User: The target is a CDC27 family protein from an unclassified Mesorhizobium, possibly a single domain of it.

Target sequence: LNPYFPDVLLHFQALALFQLGRYEEAVDLLMQRLARNAVTDVSRALLAASYGYLGRLEEARAAWQDLLRVNPDYSLEYRRKVLPYKNPADFEIMVDGLRKAGLVQ

Starting minibinder sequence: MPVPFSLEVLKALKKILSDSFEVKVPAGKGVKLYVEMEKEDDGYYLAIYVKDDKDKTKKFAFKLPPEGSSFL

Folding the sequences together gives this model.
Amino acid sequence: LNPYFPDVLLHFQALALFQLGRYEEAVDLLMQRLARNAVTDVSRALLAASYGYLGRLEEARAAWQDLLRVNPDYSLEYRRKVLPYKNPADFEIMVDGLRKAGLVQ
Amino acid sequence: MPVPFSLEVLKALKKILSDSFEVKVPAGKGVKLYVEMEKEDDGYYLAIYVKDDKDKTKKFAFKLPPEGSSFL
């Protein structure tokens, strides 16, 4: 890994793979980010959703619990409002993964 | 409240775009991530294009805050 590579770019690479439906590869990149950034909540949410699409429900639940540990106030509804996706449907792709994992309604 | 696209995130992405507008970044096996700044009537957007080697493509974008224009 390039030590000058910003860890957040791993999130965007994972998000790109996630949006293509390549969830195993997204998980791999998200785990790499988590090794570099222990407090990120956005990568943990995407990780849980990725596991949801993969049917890896125990891992999804663990990632979600880690999310709530690092950010007890995490609100999916708040993130929907403040995360400025040009197309709101792109946020809902993650929500659907969380729903598949049984983590959200 | 923290926002996922902090100023530090935007600066890091701008550094990758420093040569002009569009940057190709390997994202996975046979997958390239293209990142560019797009101007619309209502402001600036960070556009992300993803293309794999099987012609599967996806585009998504985020509206930048007004301070986002400082990347220019």
């Amino acid at each position: 890994l390039n030590p000058y590579f910003p860890d957040v770019l791993l999130h965007f690479q994972a998000l790109a793979l996630f949006q293509l439906g390549r969830y195993e590869e997204a998980v791999d990149l998200l785990m790499q980010r988590l090794a570099r950034n222990a407090v990120t909540d956005v990568s943990r949410a995407l990780l849980a959703a990725s596991y949801g699409y993969l049917g890896r429900l125990e891992e999804a639940r663990a990632a979600w619990q880690d999310l709530l540990r690092v950010n007890p106030d995490y609100s999916l509804e708040y993130r929907r409002k403040v995360l400025p996706y040009k197309n709101p449907a792109d946020f809902e792709i993650m929500v659907d993964g969380l729903r598949k994992a049984g983590l959200v309604q | 409240m923290p926002v996922p696209f902090s100023l530090e995130v935007l600066k890091a992405l701008k550094k990758i775009l420093s040569d002009s507008f569009e940057v190709k970044v390997p994202a996975g096996k046979g997958v390239k991530l293209y990142v560019e700044m797009e101007k619309e009537d209502d402001g600036y957007y960070l556009a992300i294009y993803v293309k794999d080697d099987k012609d599967k493509t996806k585009k998504f974008a985020f509206k930048l805050p007004p301070e986002g224009s400082s990347f220019l």

Advisor: All structures and binding outcomes here are computed predictions, not measurements.

User: Is the binder with Gly68Met predicted to bind better, worse or the same as the starting design?

Advisor: About the same. Neither glycine nor methionine at this loop position keeps in touch with the target. Elsewhere, binder Phe5 leaves target Leu83 and binder Ile48 leaves target Phe12, at no evident cost. The starting design remains the current lead.

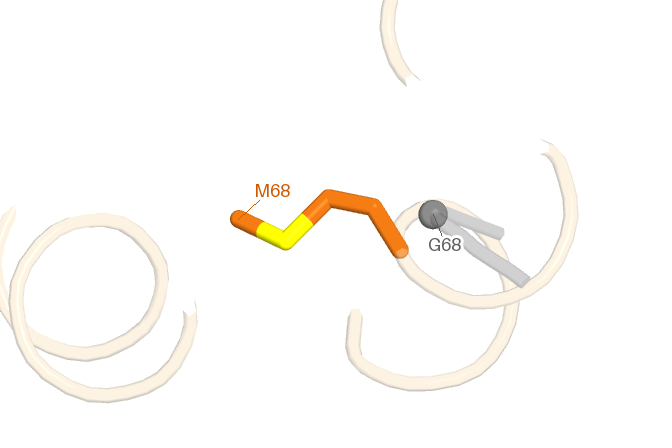
Gly68Met, with the old residue gray and the new one orange; target residues, blue in these close-ups, are too distant to appear. Dashes in these pictures mark polar contacts in a single prediction; only those that persist from model to model count as bonds in the text.

User: Quick check on Lys58Trp: predicted gain, loss or wash?

Advisor: Loss. The binder's Lys58, on its third strand, lies against target Gln19 and Leu20 and forms a salt bridge with target Asp90. The candidate has no reliable placement, so its contacts are unknown, but a bulky, neutral ring may be a poor substitute for a flexible, charged chain.

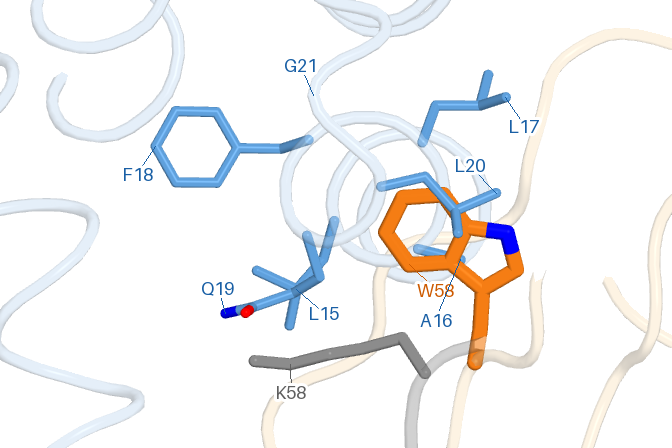
Lys58Trp laid onto the earlier pose, near target Ala16, Gln19 and Leu20.

User: Do Leu13Phe, Val50Ser and Phe62Tyr together undermine the current lead's predicted binding?

Advisor: Yes, severely. In the lead, binder Leu13 meets target Phe12, binder Val50 meets target Ala16 and Leu20, and binder Phe62 meets target Leu15, Pro84 and Tyr85. Added bulk and hydroxyl groups might disturb this largely nonpolar fit, but the candidate's position is uncertain and no single change can be blamed.

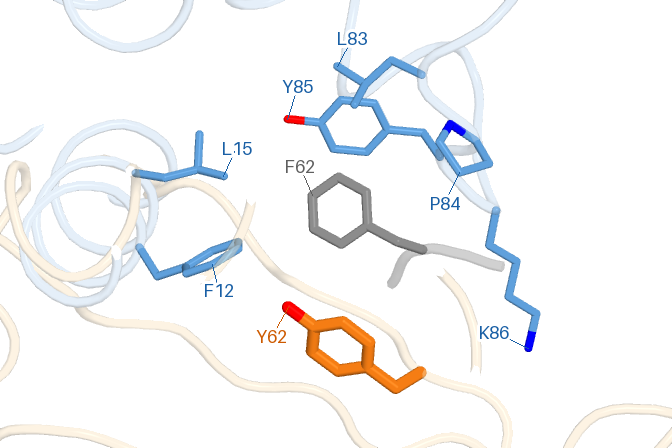
Phe62Tyr laid onto the earlier pose, near target Phe12, Leu15, Pro84 and Tyr85.

User: What is the verdict on Ala27Val: tighter, looser or the same predicted binding?

Advisor: About the same. The binder's loop alanine rests against target Gln13, whereas valine only grazes target Glu25. Binder Ala12 picks up target Leu9 while binder Pro4 loses target Val42, which looks like an even trade. The change is not kept.

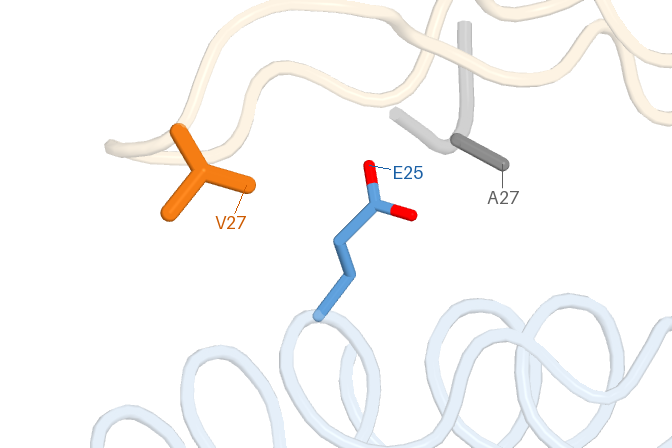
Ala27Val beside target Glu25, with the old binder laid onto the new pose.

User: Is Ala27Trp with Lys58Leu expected to be better, worse or the same?

Advisor: Far worse, with no dependable bound arrangement. Leucine at binder position 58 cannot pair with target Asp90, and tryptophan adds considerable bulk where alanine meets target Gln13. Either could matter, although both candidates that replace Lys58 fare badly.

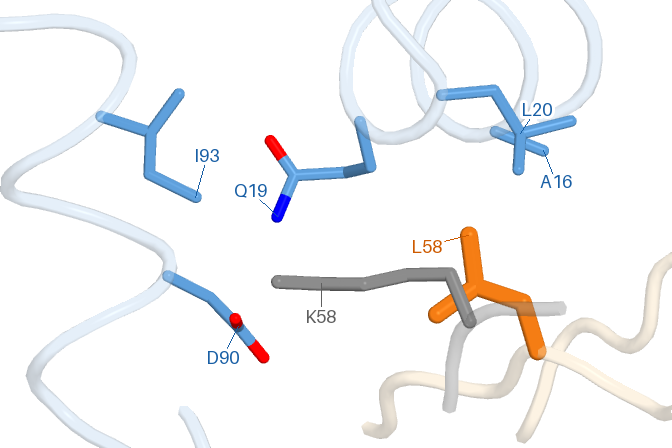
Lys58Leu near target Gln19, Leu20, Asp90 and Ile93.

User: Val9Leu, Glu40Lys and Phe60Tyr: gain, loss or wash in the predictions?

Advisor: Loss. In the lead, binder Val9 touches target Phe12, binder Glu40 pairs with target Lys86, and binder Phe60 lies across target Leu15, Ala16, Gln19 and Asp90. Reversing the charge next to Lys86 is a plausible culprit, but the changes come together and the candidate cannot be placed with confidence.

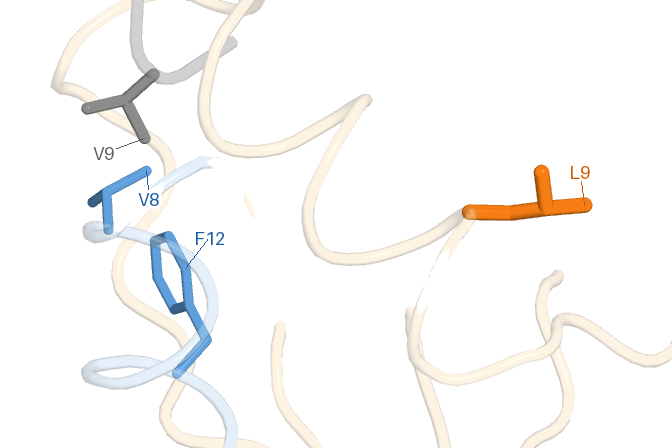
Val9Leu laid onto the earlier pose, beside target Val8 and Phe12.

User: Does Pro4Phe with Phe60Ala undercut the lead's modelled binding?

Advisor: Yes, it does. Binder Pro4 sits against target Val42 and Leu83, and phenylalanine alters both the size and the backbone freedom there. Alanine at 60 removes the ring covering target Leu15, Ala16 and Gln19, probably leaving a gap. With no trustworthy model of the complex, that remains an inference.

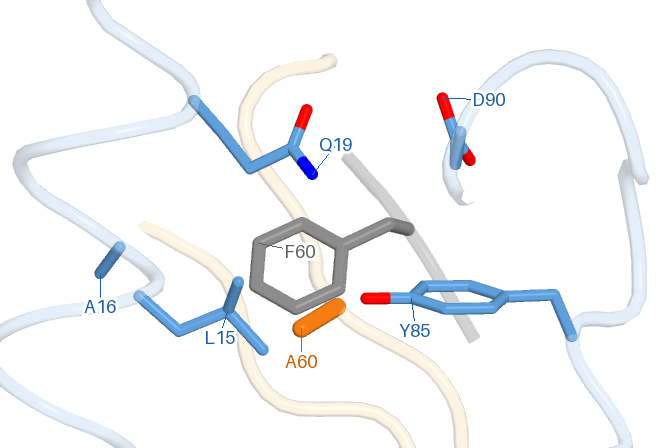
Phe60Ala laid onto the earlier pose, near target Leu15, Ala16, Gln19, Tyr85 and Asp90.

User: And the verdict on Lys14Val: tighter, looser or unchanged in the model?

Advisor: Tighter, and it becomes the current lead. Neither side chain at this helix position holds a target contact, so the effect appears indirect. The binder settles differently: its Leu17 reaches target Leu9, its Phe21 reaches target Gln13, and its Phe60 adds target Tyr85. Meanwhile its Pro4 gives up target Val42, and its Phe5 gives up target Phe12 and Leu83.

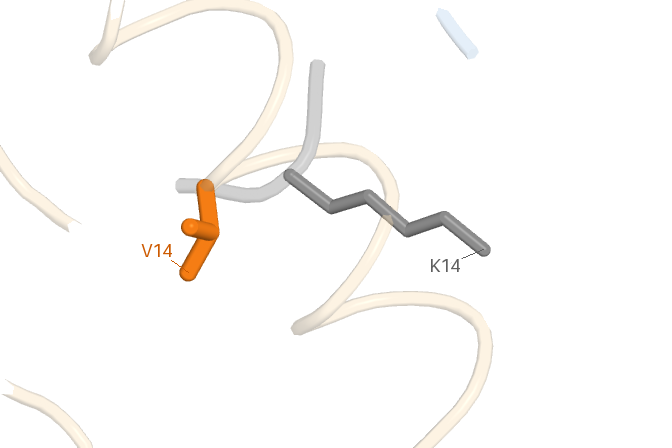
Lys14Val, with no target residue near enough to draw.

User: Do Leu33Ala, Lys56Arg and Lys63Met make predicted binding better, worse or the same?

Advisor: Far worse. Shortening binder Leu33 removes its contact with target Gln13. Binder Lys56 lies along target Leu20, while arginine there ends up near the positive target Arg22. Binder Met63 keeps the backbone hydrogen bond to target Pro84 and also leans on that residue. Lost packing and charge repulsion are reasonable suspects, though neither is isolated.

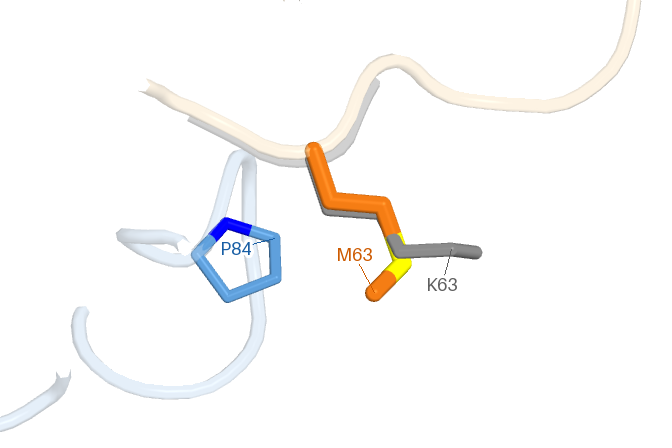
Lys63Met beside target Pro84.

User: Met1Glu, Leu33Met and Phe62Pro: is the forecast a gain, a loss or a wash?

Advisor: Gain, and all three enter the current lead. Binder Met33 reaches target Phe12 and Ala16 as well as Gln13, plausibly because its flexible chain follows the helix surface. Binder Pro62 keeps target Tyr85 but surrenders the phenylalanine's contacts with Leu15 and Leu83, while binder Lys63 now touches target Leu83. Binder position 1 only brushes target Val39 either way. Credit cannot be divided, and the gain comes despite binder Lys58 losing its salt bridge to target Asp90.

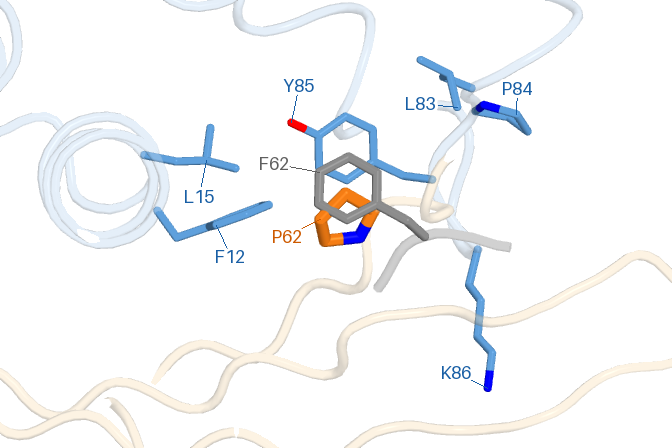
Phe62Pro near target Leu15, Leu83, Pro84 and Tyr85.

User: Is Leu13Phe with Pro62Trp predicted to undermine what the lead does well?

Advisor: Yes, badly. Binder Phe13 keeps target Phe12 but loses the leucine's contact with target Leu9. Binder Trp62 adds target Phe12 and Leu15 to Tyr85, and binder Lys58 regains target Asp90 while losing a hydrogen bond to the target Gln19 backbone. Extra contacts are evidently no guarantee. Both candidates carrying Leu13Phe do very poorly, but each also puts a large ring at 62, so the cause is unresolved.

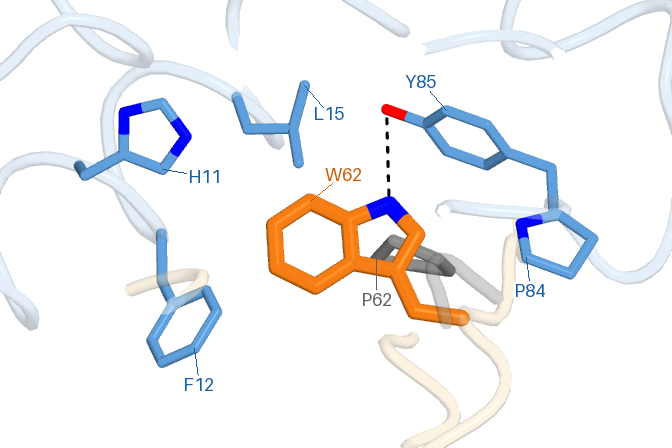
Pro62Trp near target Phe12, Leu15 and Tyr85.

User: Give a verdict on Leu10Lys with Ala27Val: tighter, looser or the same computed binding?

Advisor: Tighter, so this is now the current lead. Binder position 10 stays off the target and position 27 just skims target Glu25, before and after. The differences lie elsewhere: binder Val9 and Leu13 gain target Phe5, and binder Leu17 gains target Phe12, while binder Leu13 loses target Leu9 and binder Met33 loses target Phe12. Lysine may suit an outward-facing helix position, but Ala27Val's earlier neutral result comes from a different background and does not settle the credit.

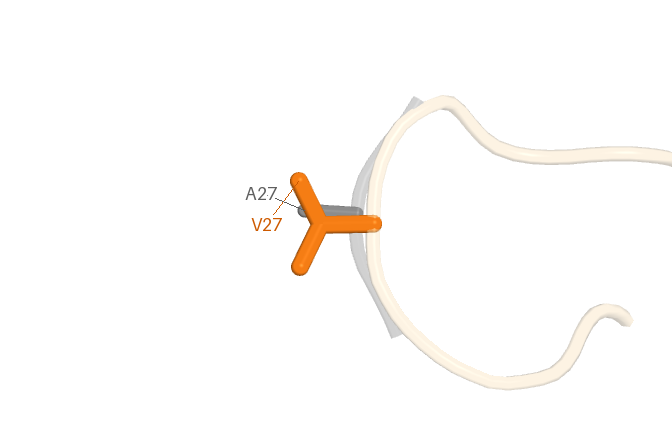
Ala27Val, with no target residue within drawing range.

User: Is Gly28Val with Phe71Glu better, worse or the same for predicted binding?

Advisor: Worse. Binder Val28 finds target Leu29, which glycine does not reach. Binder Glu71 trades the phenylalanine's contacts with target Phe12 and Leu83 for a salt bridge with target Arg79, and binder Leu72 moves onto Phe12. Binder Val23 also loses target Gln13, and binder Val25 loses target Leu17 and Glu25. The new contacts may not repay the lost nonpolar ones.

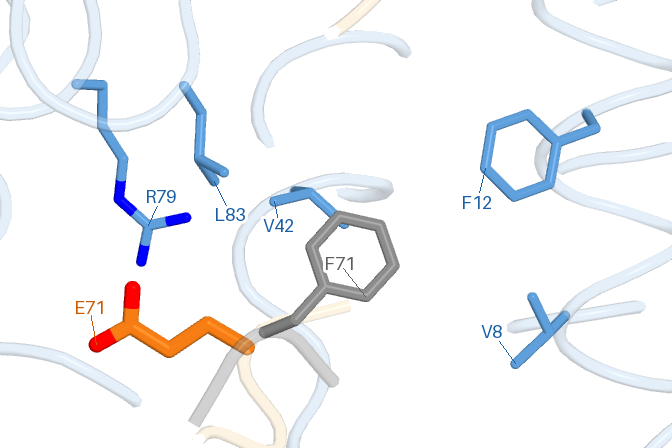
Phe71Glu near target Phe12, Arg79 and Leu83.

User: Quick check on Leu7Glu with Lys11Leu: modelled gain, loss or wash?

Advisor: Loss. Neither helix position engages the target before or after, so direct contacts do not explain it. Binder Val9, Pro26 and Val31 lose target Phe5, Asp28 and Leu17 respectively, while binder Leu72 gains target Phe12 and Arg33. The changes may affect how the helix sits within the binder.

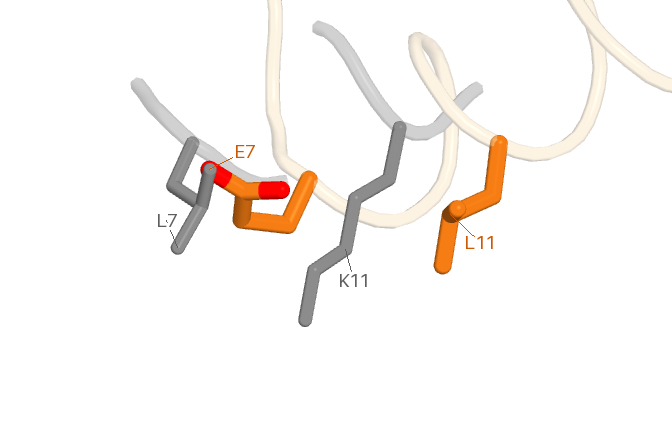
Leu7Glu and Lys11Leu, with no target residue close enough to show.

User: Do Val25His, Gly68Met and Phe71Glu weaken the lead's expected binding?

Advisor: Yes, greatly. Binder Val25 nestles against target Leu17 and Glu25, whereas histidine hardly reaches target Gln13. Binder Glu71 gives up target Phe12 and Leu83, this time without a salt bridge, and position 68 stays clear of the target. The binder also moves, its Val23 and Pro26 losing target Gln13 and Asp28. Making two nonpolar contact residues polar probably hurts, though their shares are unknown.

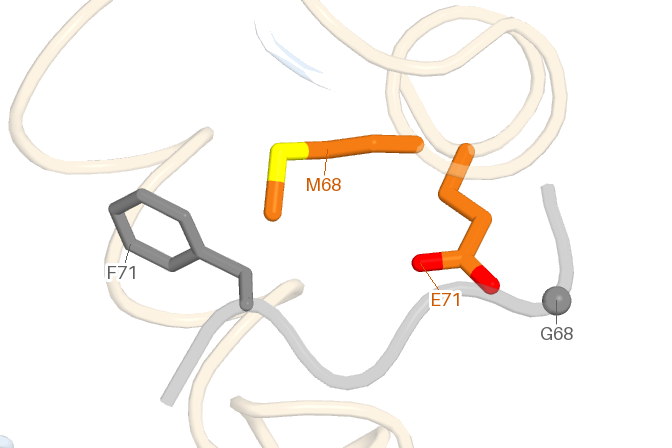
Phe71Glu and Gly68Met, with the old binder laid onto the new pose and no target residue near enough to draw.

User: What about Val3Leu, Lys29Pro and Tyr45Trp: predicted tighter, looser or the same?

Advisor: Much looser, and the candidate's placement is unreliable. In the lead, binder Val3 has no lasting target contact, the backbone of binder Lys29 hydrogen-bonds to target Arg22, and binder Tyr45 lies against target Lys86. Proline could distort the loop facing Arg22, but the other changes may contribute.

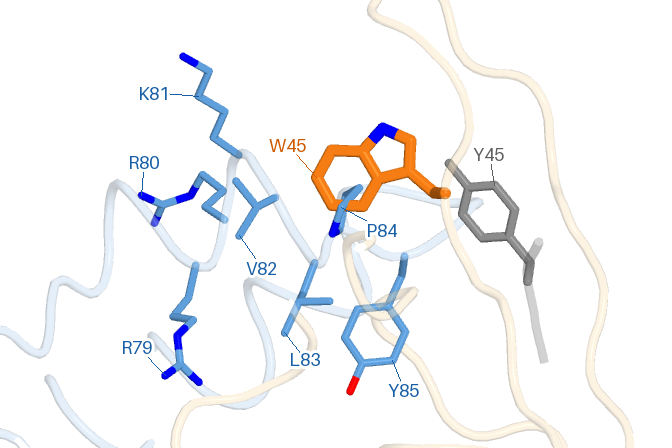
Tyr45Trp laid onto the earlier pose, near target Leu83, Pro84 and Tyr85.

User: Are Leu7Glu, Tyr45Trp and Ser70Lys together predicted to be better, worse or the same?

Advisor: Worse. Binder Trp45 extends the tyrosine's contact with target Lys86 to Pro84 and Tyr85, while positions 7 and 70 stay away from the target. Binder Ile16 loses target Phe5, and binder Lys63 loses target Leu83. Leu7Glu and Tyr45Trp each appear in another losing candidate, but never alone, so neither is established as the cause.

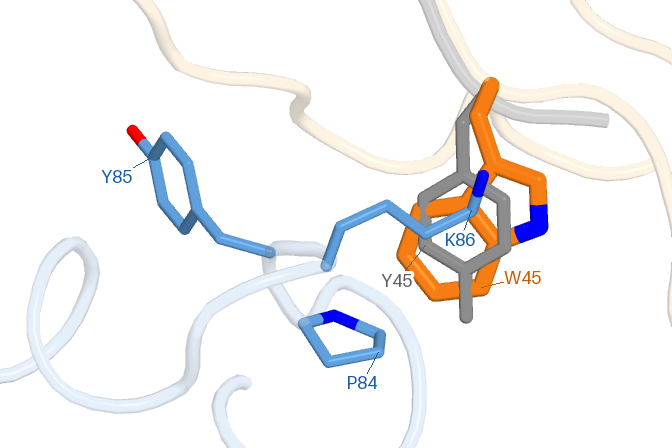
Tyr45Trp beside target Pro84, Tyr85 and Lys86.

User: Which design comes out best overall?

Advisor: The current lead, carrying Met1Glu, Leu10Lys, Lys14Val, Ala27Val, Leu33Met and Phe62Pro. It is predicted to bind far better than the starting design, with a confidently modelled interface.

Final sequence: EPVPFSLEVKKALVKILSDSFEVKVPVGKGVKMYVEMEKEDDGYYLAIYVKDDKDKTKKFAPKLPPEGSSFL

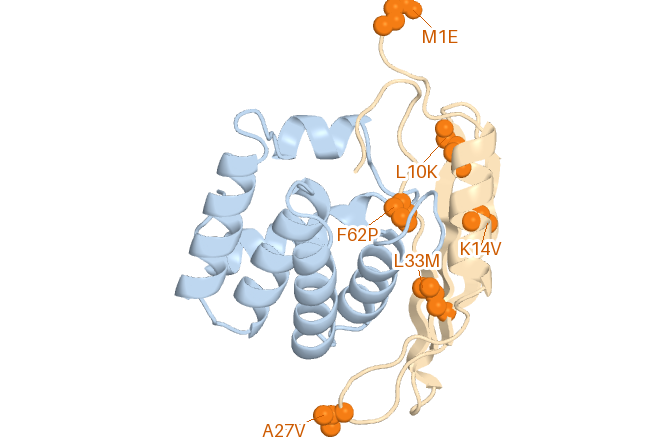
The final complex, with the target pale blue, the binder pale orange and side chains that differ from the start as orange spheres.

User: What does this target want from a binder?

Advisor: The predictions favor broad nonpolar coverage with polar contacts around it. On the binder, helix residues Val9, Ala12, Leu13, Ile16 and Leu17 cover target Phe5, Leu9 and Phe12. Compact valines at 23, 25, 31 and 50 cover target Ala16, Leu17 and Leu20. Aromatic rings appear useful at 60, over target Leu15, Ala16, Gln19 and Tyr85, and at 71, against target Phe12 and Leu83.

The favored design sets binder Glu38, Glu40 and Tyr45 beside target Lys86, binder Lys58 by target Gln19 and Asp90, and binder Lys56 along target Leu20. Backbone hydrogen bonds join binder Ala61 and Lys63 to target Lys86 and Pro84, and binder Lys29 to target Arg22. Proline serves at binder position 62, and Val14 shows that a residue outside the interface can improve predicted binding.

The predictions disfavor tryptophan at binder position 58. More tentatively, because these changes come in groups, they argue against added bulk at 13, 45 and 62, alanine at 33 or 60, polar residues at 25, 50 or 71, proline at 29, and positive charge brought close to target Lys86 or Arg22.